User: The binder covers a surface of the major tail protein made of beta strands and neighbouring loops. How do substitutions in the binder change the fit?

Target: MASIVYNSMLDDLVKGNINFGSDAFKVMLVTSSYTANKDTHMKRSDTTAGEVTGTGYTAGGQTTTVTCTKDTAFDREDLTFSTVTWTSATITANAAIIYKSRNGAASADELVAYVDFGQNVSSTNANFAVSFSSPLRFQN

Starting binder: DDDRELIHEYYEDGEDYELYVELFEDEDYLYVDVVVYDKNSGKILYKYEKVKVDDDGDYIIIPIPFKTKNGPVIVVVFYQKDEDEKNNQ

Modelled complex:
């Protein structure tokens, strides 16, 4: 399964349901039991059956800080996401999902992106880190 | 010796690693080269050469999984094709 930006993210953004400048975002981890659907998956509740379990991992994942930067020289808006790290973790994950956290029901949390690792990645009583080395970009 | 065109470079200064990524394009495909160094020893932890990238839409997301002494890391590179980036190379 390839990595995607969920189609619902675009709709949620233009309708004001997602504000990358002020909303809270998290990164959760899933196993290969989750198959992303770009068109029909819209909320975190669509993914929770596949969520990773294990020592050092709490359901819902970890907060990522989103920084929005306007770059008028290159006619774009850049969204940077801070690194998320699970410490002392014994887990296996196939993918990560970025979503808006409303601190409530999974059915309310809007999906942003699905990052397929292309393999199972495992930690055993060790750090498990997801780092975002480039911005998610809106180019005009 | 390579007909591929370098289109972008990314660098990450991680806690225990330094990561270098180069994106290349030919007529048919996107490719990625990755080198990851152990920050303390300078040895190569990981090297990914000329791996084809699935180009299935406007948002390209390249995962780079590797292991460090402190555990696994997945570095995520977002890339979005546009006319300015193609024309400015």
């Amino acid at each position: 399964m390839a990595s995607i930006v969920y189609n619902s993210m675009l709709d949620d953004l233009v309708k004001g349901n997602i504000n990358f400048g002020s909303d809270a975002f998290k990164v959760m981890l899933v196993t290969s039991s989750y198959t992303a659907n770009k068109d029909t998956h819209m909320k975190r509740s669509d993914t929770t059956a596949g969520e990773v379990t294990g020592t050092g991992y709490t359901a819902g994942g970890q907060t990522t800080t989103v920084t929005c930067t306007k770059d008028t020289a290159f006619d774009r808006e850049d969204l940077t996401f801070s690194t998320v790290t699970w410490t002392s973790a014994t887990i296996t994950a196939n993918a990560a999902i970025i979503y808006k956290s409303r601190n409530g029901a999974a059915s309310a949390d809007e999906l942003v992106a699905y990052v397929d690792f292309g393999q199972n990645v495992s930690s055993t009583n060790a750090n498990f880190a997801v780092s975002f080395s480039s911005p998610l970009r809106f180019q005009n | 010796d390579d007909d591929r065109e370098l289109i972008h470079e990314y660098y990450e200064d991680g806690e225990d690693y330094e990561l270098y990524v180069e994106l290349f394009e030919d007529e048919d495909y996107l490719y990625v080269d990755v080198v990851v160094y152990d920050k303390n020893s300078g040895k190569i932890l990981y090297k990914y050469e000329k791996v084809k990238v699935d180009d299935d839409g406007d948002y390209i997301i390249i995962p780079i999984p590797f292991k460090t002494k402190n555990g696994p890391v997945i570095v995520v590179v977002f890339y979005q094709k546009d006319e300015d980036e193609k024309n400015n190379q």

Reply: All structures here are computed, and each binding change reflects how a prediction rates that variant's interface, not a measurement. Each mutant is compared with the running best, initially the starting binder.

User: Are Ile61 to Glu and Phe78 to Ile together predicted to strengthen or weaken binding?

Reply: To weaken it greatly. Ile61 lies against the target's Ser3, Ile4 and Val115, whereas Glu reaches only Ser3, with a hydrogen bond. Ile78 keeps a backbone bond to the target's Ser134 but loses the ring's contacts with Phe81, Phe132, Pro135 and Leu136. Both strand positions give up hydrophobic packing, so either could be responsible.

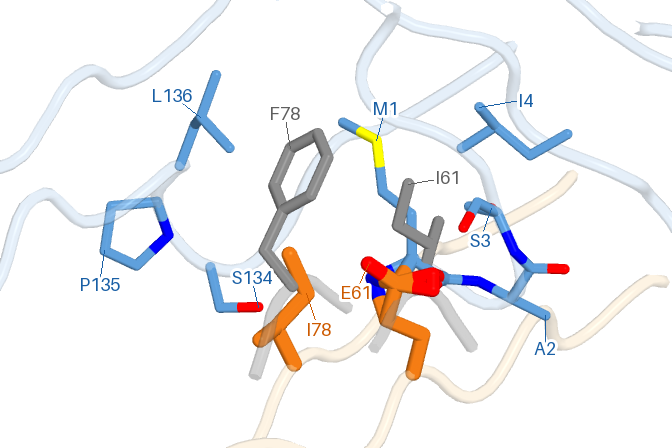
Ile61 to Glu and Phe78 to Ile near the target's Ser3, Ile4 and Leu136, with old side chains gray, new ones orange and target residues blue. Only one of the repeated predictions is pictured each time, with dashes for its possible hydrogen bonds; the text goes by what most predictions agree on, which may be fewer bonds.

User: Imagine only Tyr46 to Ala. How would affinity compare?

Reply: Predicted affinity is higher, and this mutant becomes the running best. Neither side chain at this strand position steadily touches the target. The binder's Asp54 gains contact with the target's Ala2, but the contacts offer no clear explanation.

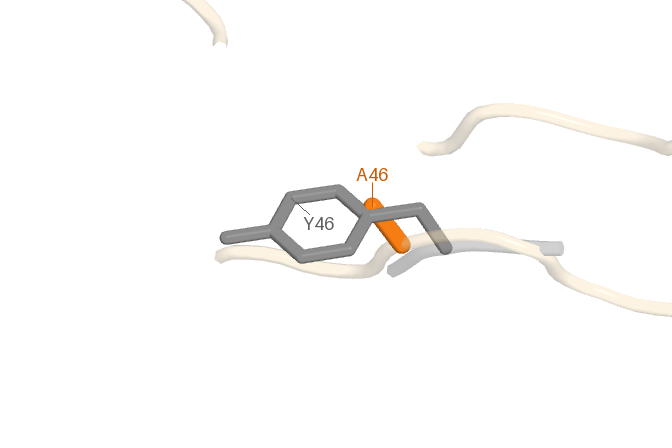
Tyr46 to Ala, with no target residue close enough to draw.

User: Does Ile74 to Val improve affinity?

Reply: No, predicted affinity is steady. The shorter side chain loses the target's Phe128 but still meets Phe117 and Val121, and its strand stays backbone-bonded to the target's Ala129 and Ser131. That apparently suffices.

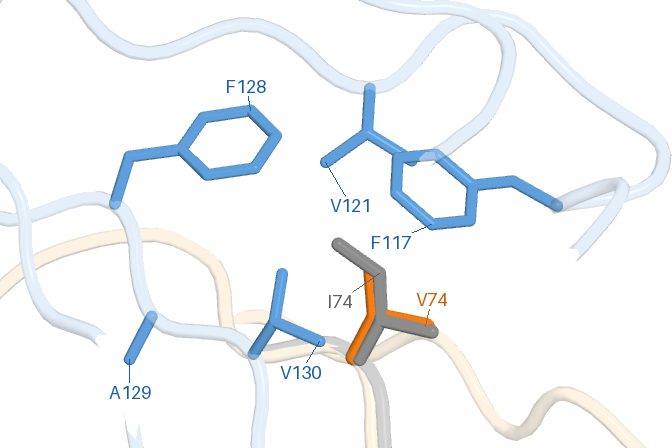
Ile74 to Val beside the target's Phe117, Val121 and Phe128.

User: Is binding impaired by Tyr59 to Ile?

Reply: No, it is preserved in the prediction. Either side chain rests against the target's Val5 and Leu136, suggesting that this loop position can do its hydrophobic job without a ring.

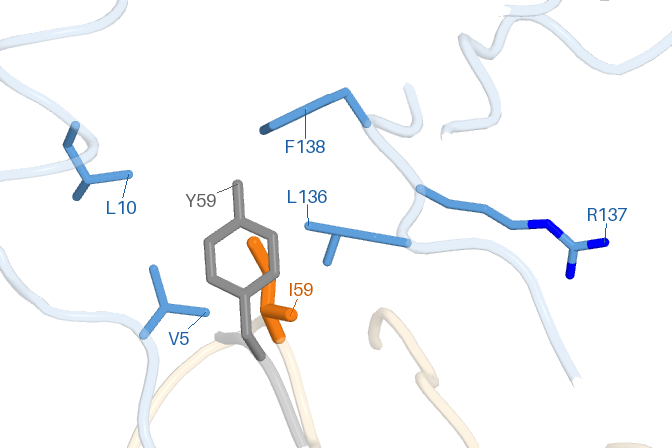
Tyr59 to Ile beside the target's Val5 and Leu136.

User: Does Pro63 to Gln retain, exceed or fall short of the running best's binding?

Reply: It is predicted to retain it. Gln keeps this strand position's contacts with the target's Asp116 and Phe117, and adds a hydrogen bond to Ser3 without evident benefit.

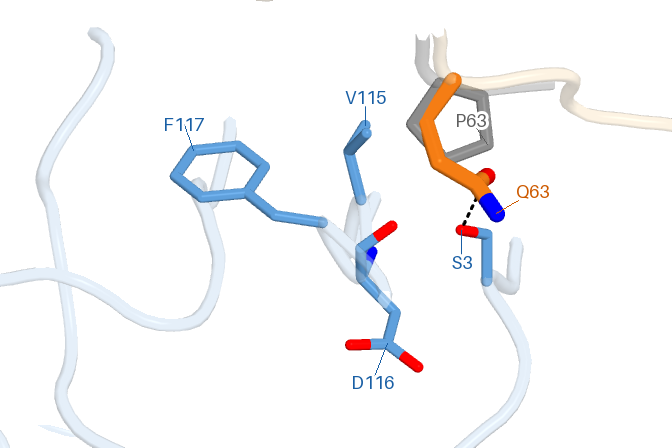
Pro63 to Gln near the target's Ser3, Asp116 and Phe117.

User: Weaker or stronger: the binder with Glu12 to Leu and Ile61 to Trp?

Reply: Weaker, as modelled. In its loop, Leu12 still touches the target's Ser133 but cannot make Glu's hydrogen bond to Ser131. Trp61 trades the target's Ile4 for Ala113 and Leu136, while the binder's Phe78 loses the target's Phe81. The bulky ring may disturb neighbouring packing, though the substitutions' effects cannot be separated.

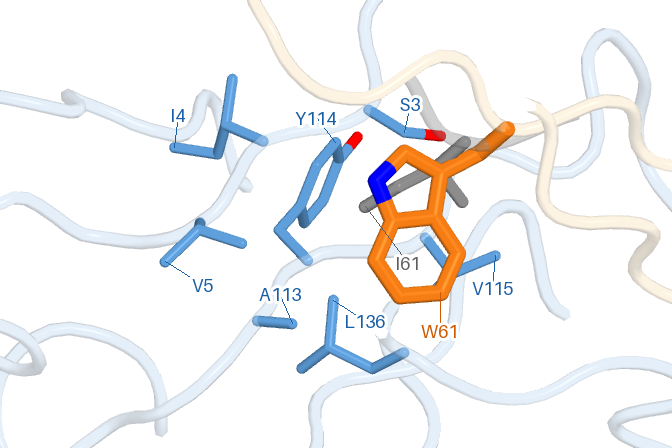
Ile61 to Trp among the target's Ile4, Ala113, Val115 and Leu136.

User: Should Tyr10 to Gly with Glu85 to Gln strengthen or weaken binding?

Reply: Neither; predicted binding stays about the same. Gly loses Tyr10's contact with the target's Ser134, which seems dispensable here. Helix residue Glu85 forms a salt bridge with the target's Arg137 in the starting design, but has no steady contact in the running best, and neither does Gln.

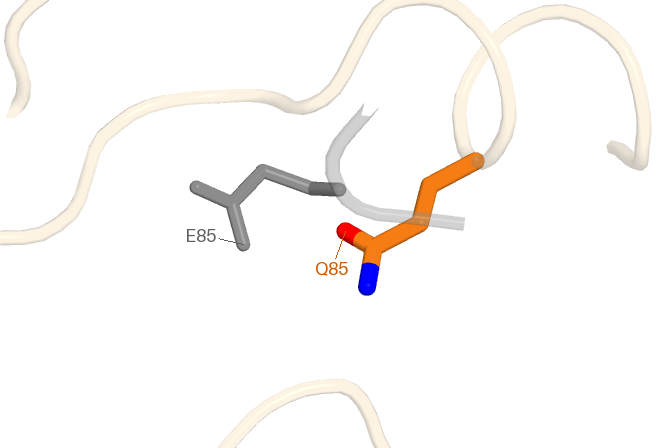
Glu85 to Gln, with the old binder laid onto the new pose and no target residue close enough to draw.

User: Suppose the only differences are Glu12 to Pro and Asn88 to Ala. What happens to affinity?

Reply: It rises in the prediction, and both substitutions join Ala46 in the running best. Pro12 gives up Glu's contacts with the target's Ser131 and Ser133, and helix position 88 has no steady contact before or after. However, the binder's His8 now hydrogen-bonds to the target's Ser133, and the binder's Tyr10 leaves Ser134 to bond with Ser131. Proline restricts the backbone, so it may reposition the strand carrying those residues.

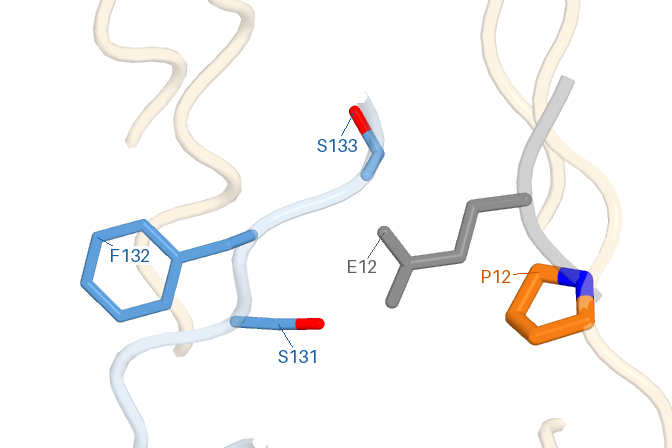
Glu12 to Pro near the target's Ser131, Phe132 and Ser133.

User: Does affinity improve with Tyr48 to Ile and Pro63 to Leu?

Reply: No, predicted affinity drops sharply. Tyr48, on a strand, hydrogen-bonds to the target's Gln119, which Ile's side chain cannot do. Leu63 exchanges the target's Asp116 for Val115, and the binder's Ile61 loses its contact with that valine. The missing bond, crowding by Leu, or both could be responsible.

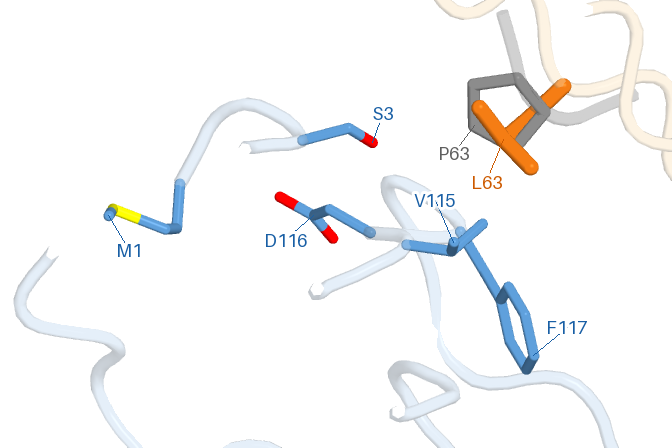
Pro63 to Leu beside the target's Val115, Asp116 and Phe117.

User: Do Ile74 to Val and Ala88 to Asn impair binding?

Reply: No, modelled binding is preserved. Val74 again lets go of the target's Phe128 while keeping Phe117, Val121 and the backbone pairing. Position 88 stays clear of the target.

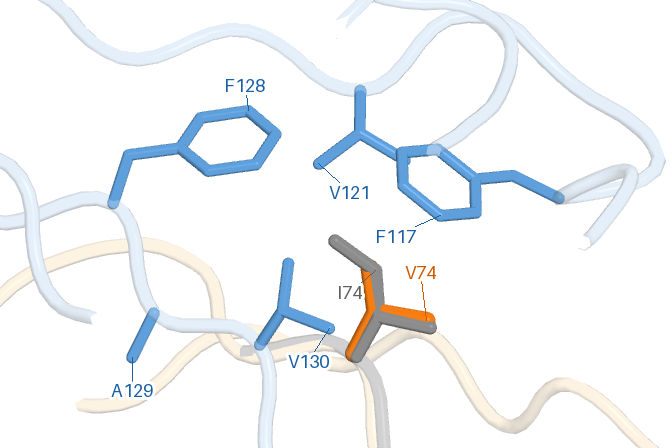
Ile74 to Val alongside the target's Phe117, Val121 and Phe128.

User: Does Val77 to Pro match, exceed or fall short of the running best?

Reply: It matches it in predicted binding. Both residues only graze the target's Ser133 and Ser134. Proline often disrupts strands because it lacks a backbone NH, but the bonds to the target here come from the neighbouring positions, which may explain the tolerance.

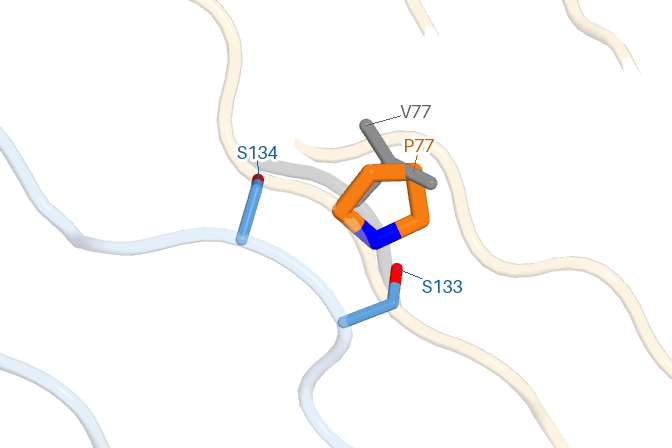
Val77 to Pro near the target's Ser133 and Ser134.

User: Weaker or stronger with Val73 to Ile?

Reply: Neither, by prediction. Val only brushes the target's Ala129, while Ile settles against Ala129 and Ser131. The binder's Tyr10 loses its bond to that serine, so gain and loss may cancel.

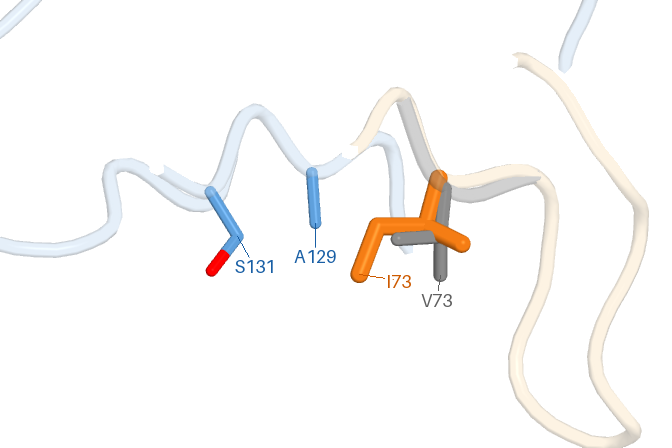
Val73 to Ile beside the target's Ala129 and Ser131.

User: Is Ala88 to Asn alone expected to strengthen or weaken binding?

Reply: Neither; predicted binding stays about the same, with no steady contact from either residue. Since this restores the original Asn, the earlier paired gain probably comes from Pro12.

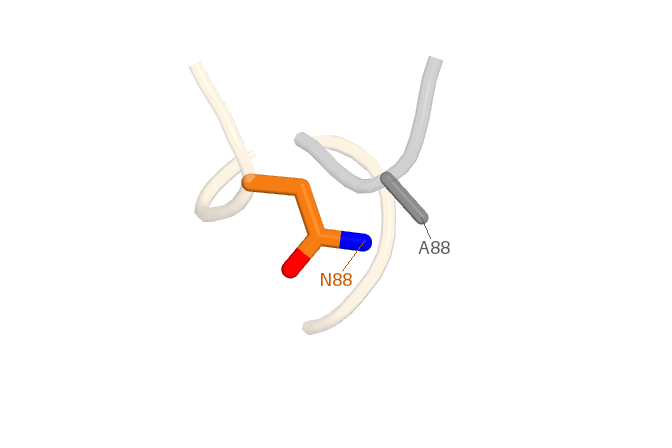
Ala88 to Asn, with the old binder laid onto the new pose and no target residue close enough to draw.

User: Picture the running best with just Gln80 to Asn. How does affinity compare?

Reply: Predicted affinity is comparable. This loop Gln hardly reaches the target's Arg137 and Gln139. Asn lies against Arg137 and hydrogen-bonds to its backbone, and the binder's Glu83 gains a salt bridge to it. Such polar contacts may add little because water competes for them.

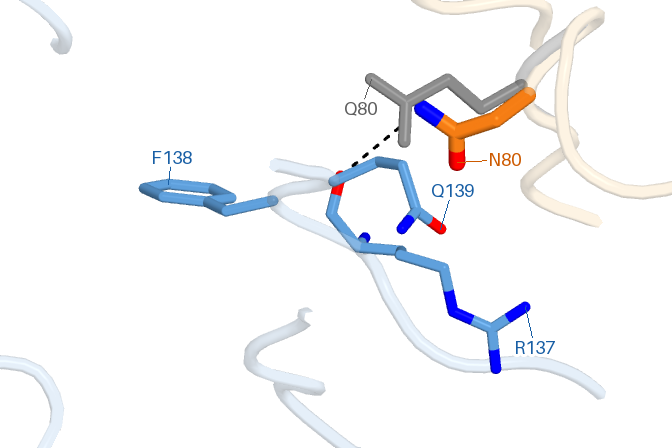
Gln80 to Asn near the target's Arg137 and Gln139.

User: Do Asp56 to Gln and Ile74 to Tyr improve affinity?

Reply: No, predicted affinity falls steeply. Loop position 56 loses its backbone bond to the target's Lys38. Tyr74 keeps the strand pairing and the target's Phe117, but exchanges Val121 and Phe128 for Val130. The binder's Tyr48 and Pro65 also lose the target's Gln119. Tyr may be too large here, though neither substitution is tested alone.

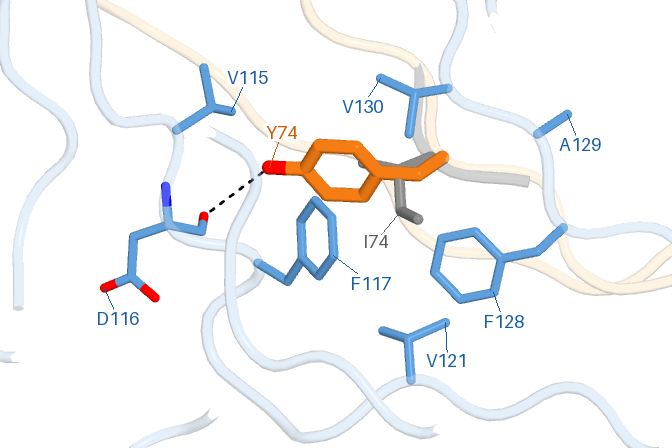
Ile74 to Tyr among the target's Phe117, Val121, Phe128 and Val130.

User: Is binding impaired by Gln80 to Asn with Glu83 to Gln?

Reply: No, it is predicted to hold. Asn80 again bonds to the backbone of the target's Arg137. Helix residue Glu83 has no steady contact in the running best, while Gln hydrogen-bonds to that arginine, again without evident benefit.

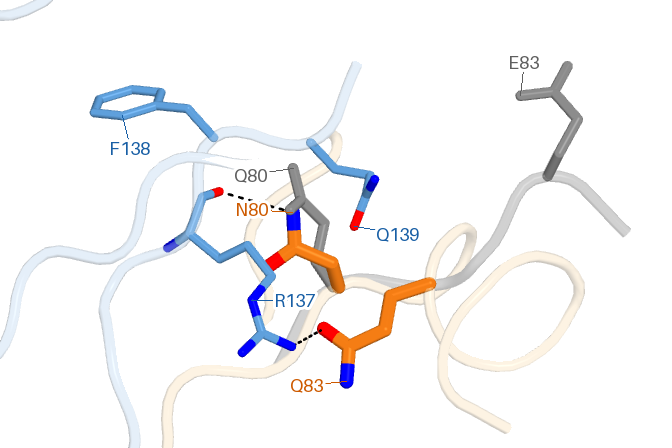
Gln80 to Asn and Glu83 to Gln near the target's Arg137 and Gln139.

User: Does Ile74 to Val with Asp82 to Asn retain, exceed or fall short of the running best's binding?

Reply: It retains it, as computed. Val74 once more loses only the target's Phe128, and loop position 82 has no steady contact, charged or neutral.

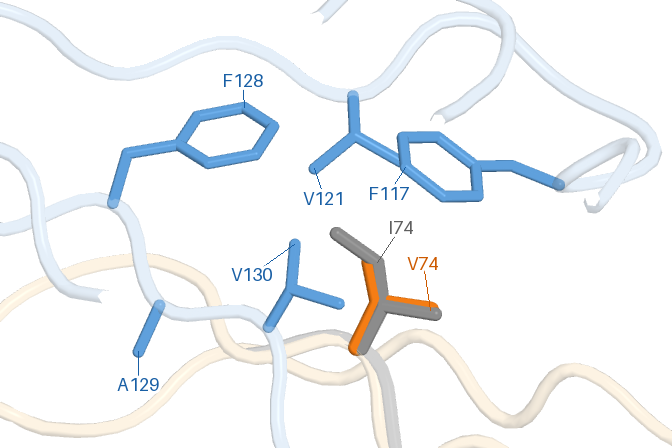
Ile74 to Val next to the target's Phe117, Val121 and Phe128.

User: Weaker or stronger with His8 to Phe?

Reply: Weaker, in the prediction. Phe still covers the target's Ser133 and Ser134, but lacks the ring nitrogens that let His hydrogen-bond to Ser133. That suggests the bond matters.

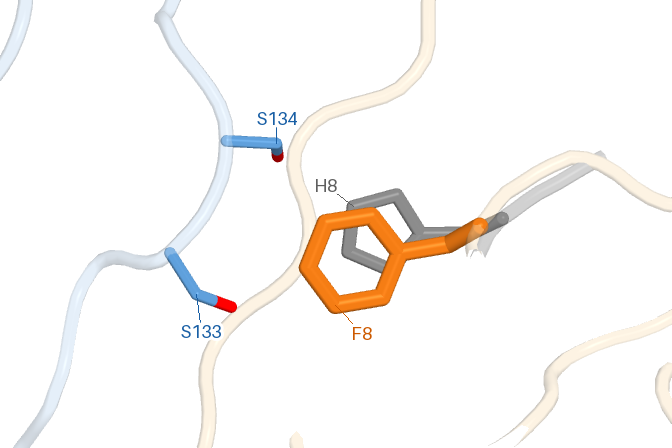
His8 to Phe beside the target's Ser133 and Ser134.

User: Which design is best overall?

Reply: The one carrying Glu12 to Pro, Tyr46 to Ala and Asn88 to Ala. Its predicted binding is far better than the start's and its modelled interface is confident, although none of these residues steadily touches the target.

Final binder: DDDRELIHEYYPDGEDYELYVELFEDEDYLYVDVVVYDKNSGKILAKYEKVKVDDDGDYIIIPIPFKTKNGPVIVVVFYQKDEDEKNAQ

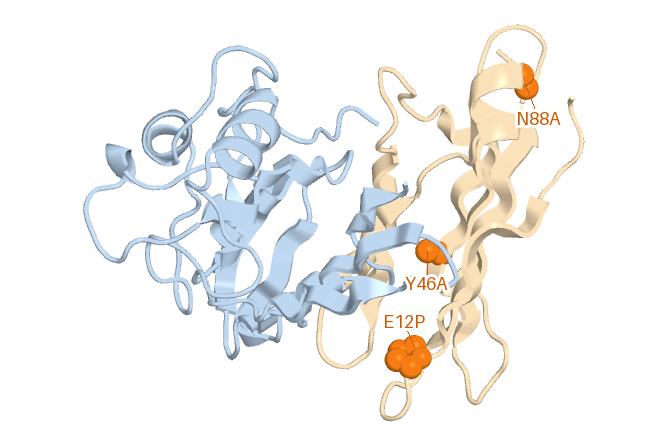
The final complex, with the target pale blue, the binder pale orange and the side chains that differ from the start as orange spheres.

User: What does this target want from a binder?

Reply: The predictions favor a binder strand, running through Pro72, Ile74, Val76 and Phe78, that pairs its backbone with the target from Ala129 to Ser134 and covers the adjacent hydrophobic surface. Position 74 suits Ile or Val against the target's Phe117 and Val121, and position 59 suits Tyr or Ile against Val5 and Leu136. The binder's His8 supplies a useful hydrogen bond to the target's Ser133, apparently helped indirectly by Pro12. Ala46 is also favored, for unclear reasons.

On evidence from paired substitutions only, the predictions favor keeping the binder's compact Ile61, aromatic Phe78, hydrogen-bonding Tyr48 and Asp56. With that same caveat, they argue against Glu or Trp at 61, Leu at 63 and Tyr at 74. Phe at 8 is disfavored on its own, and extra polar contacts with the target's Arg137 bring no clear predicted gain.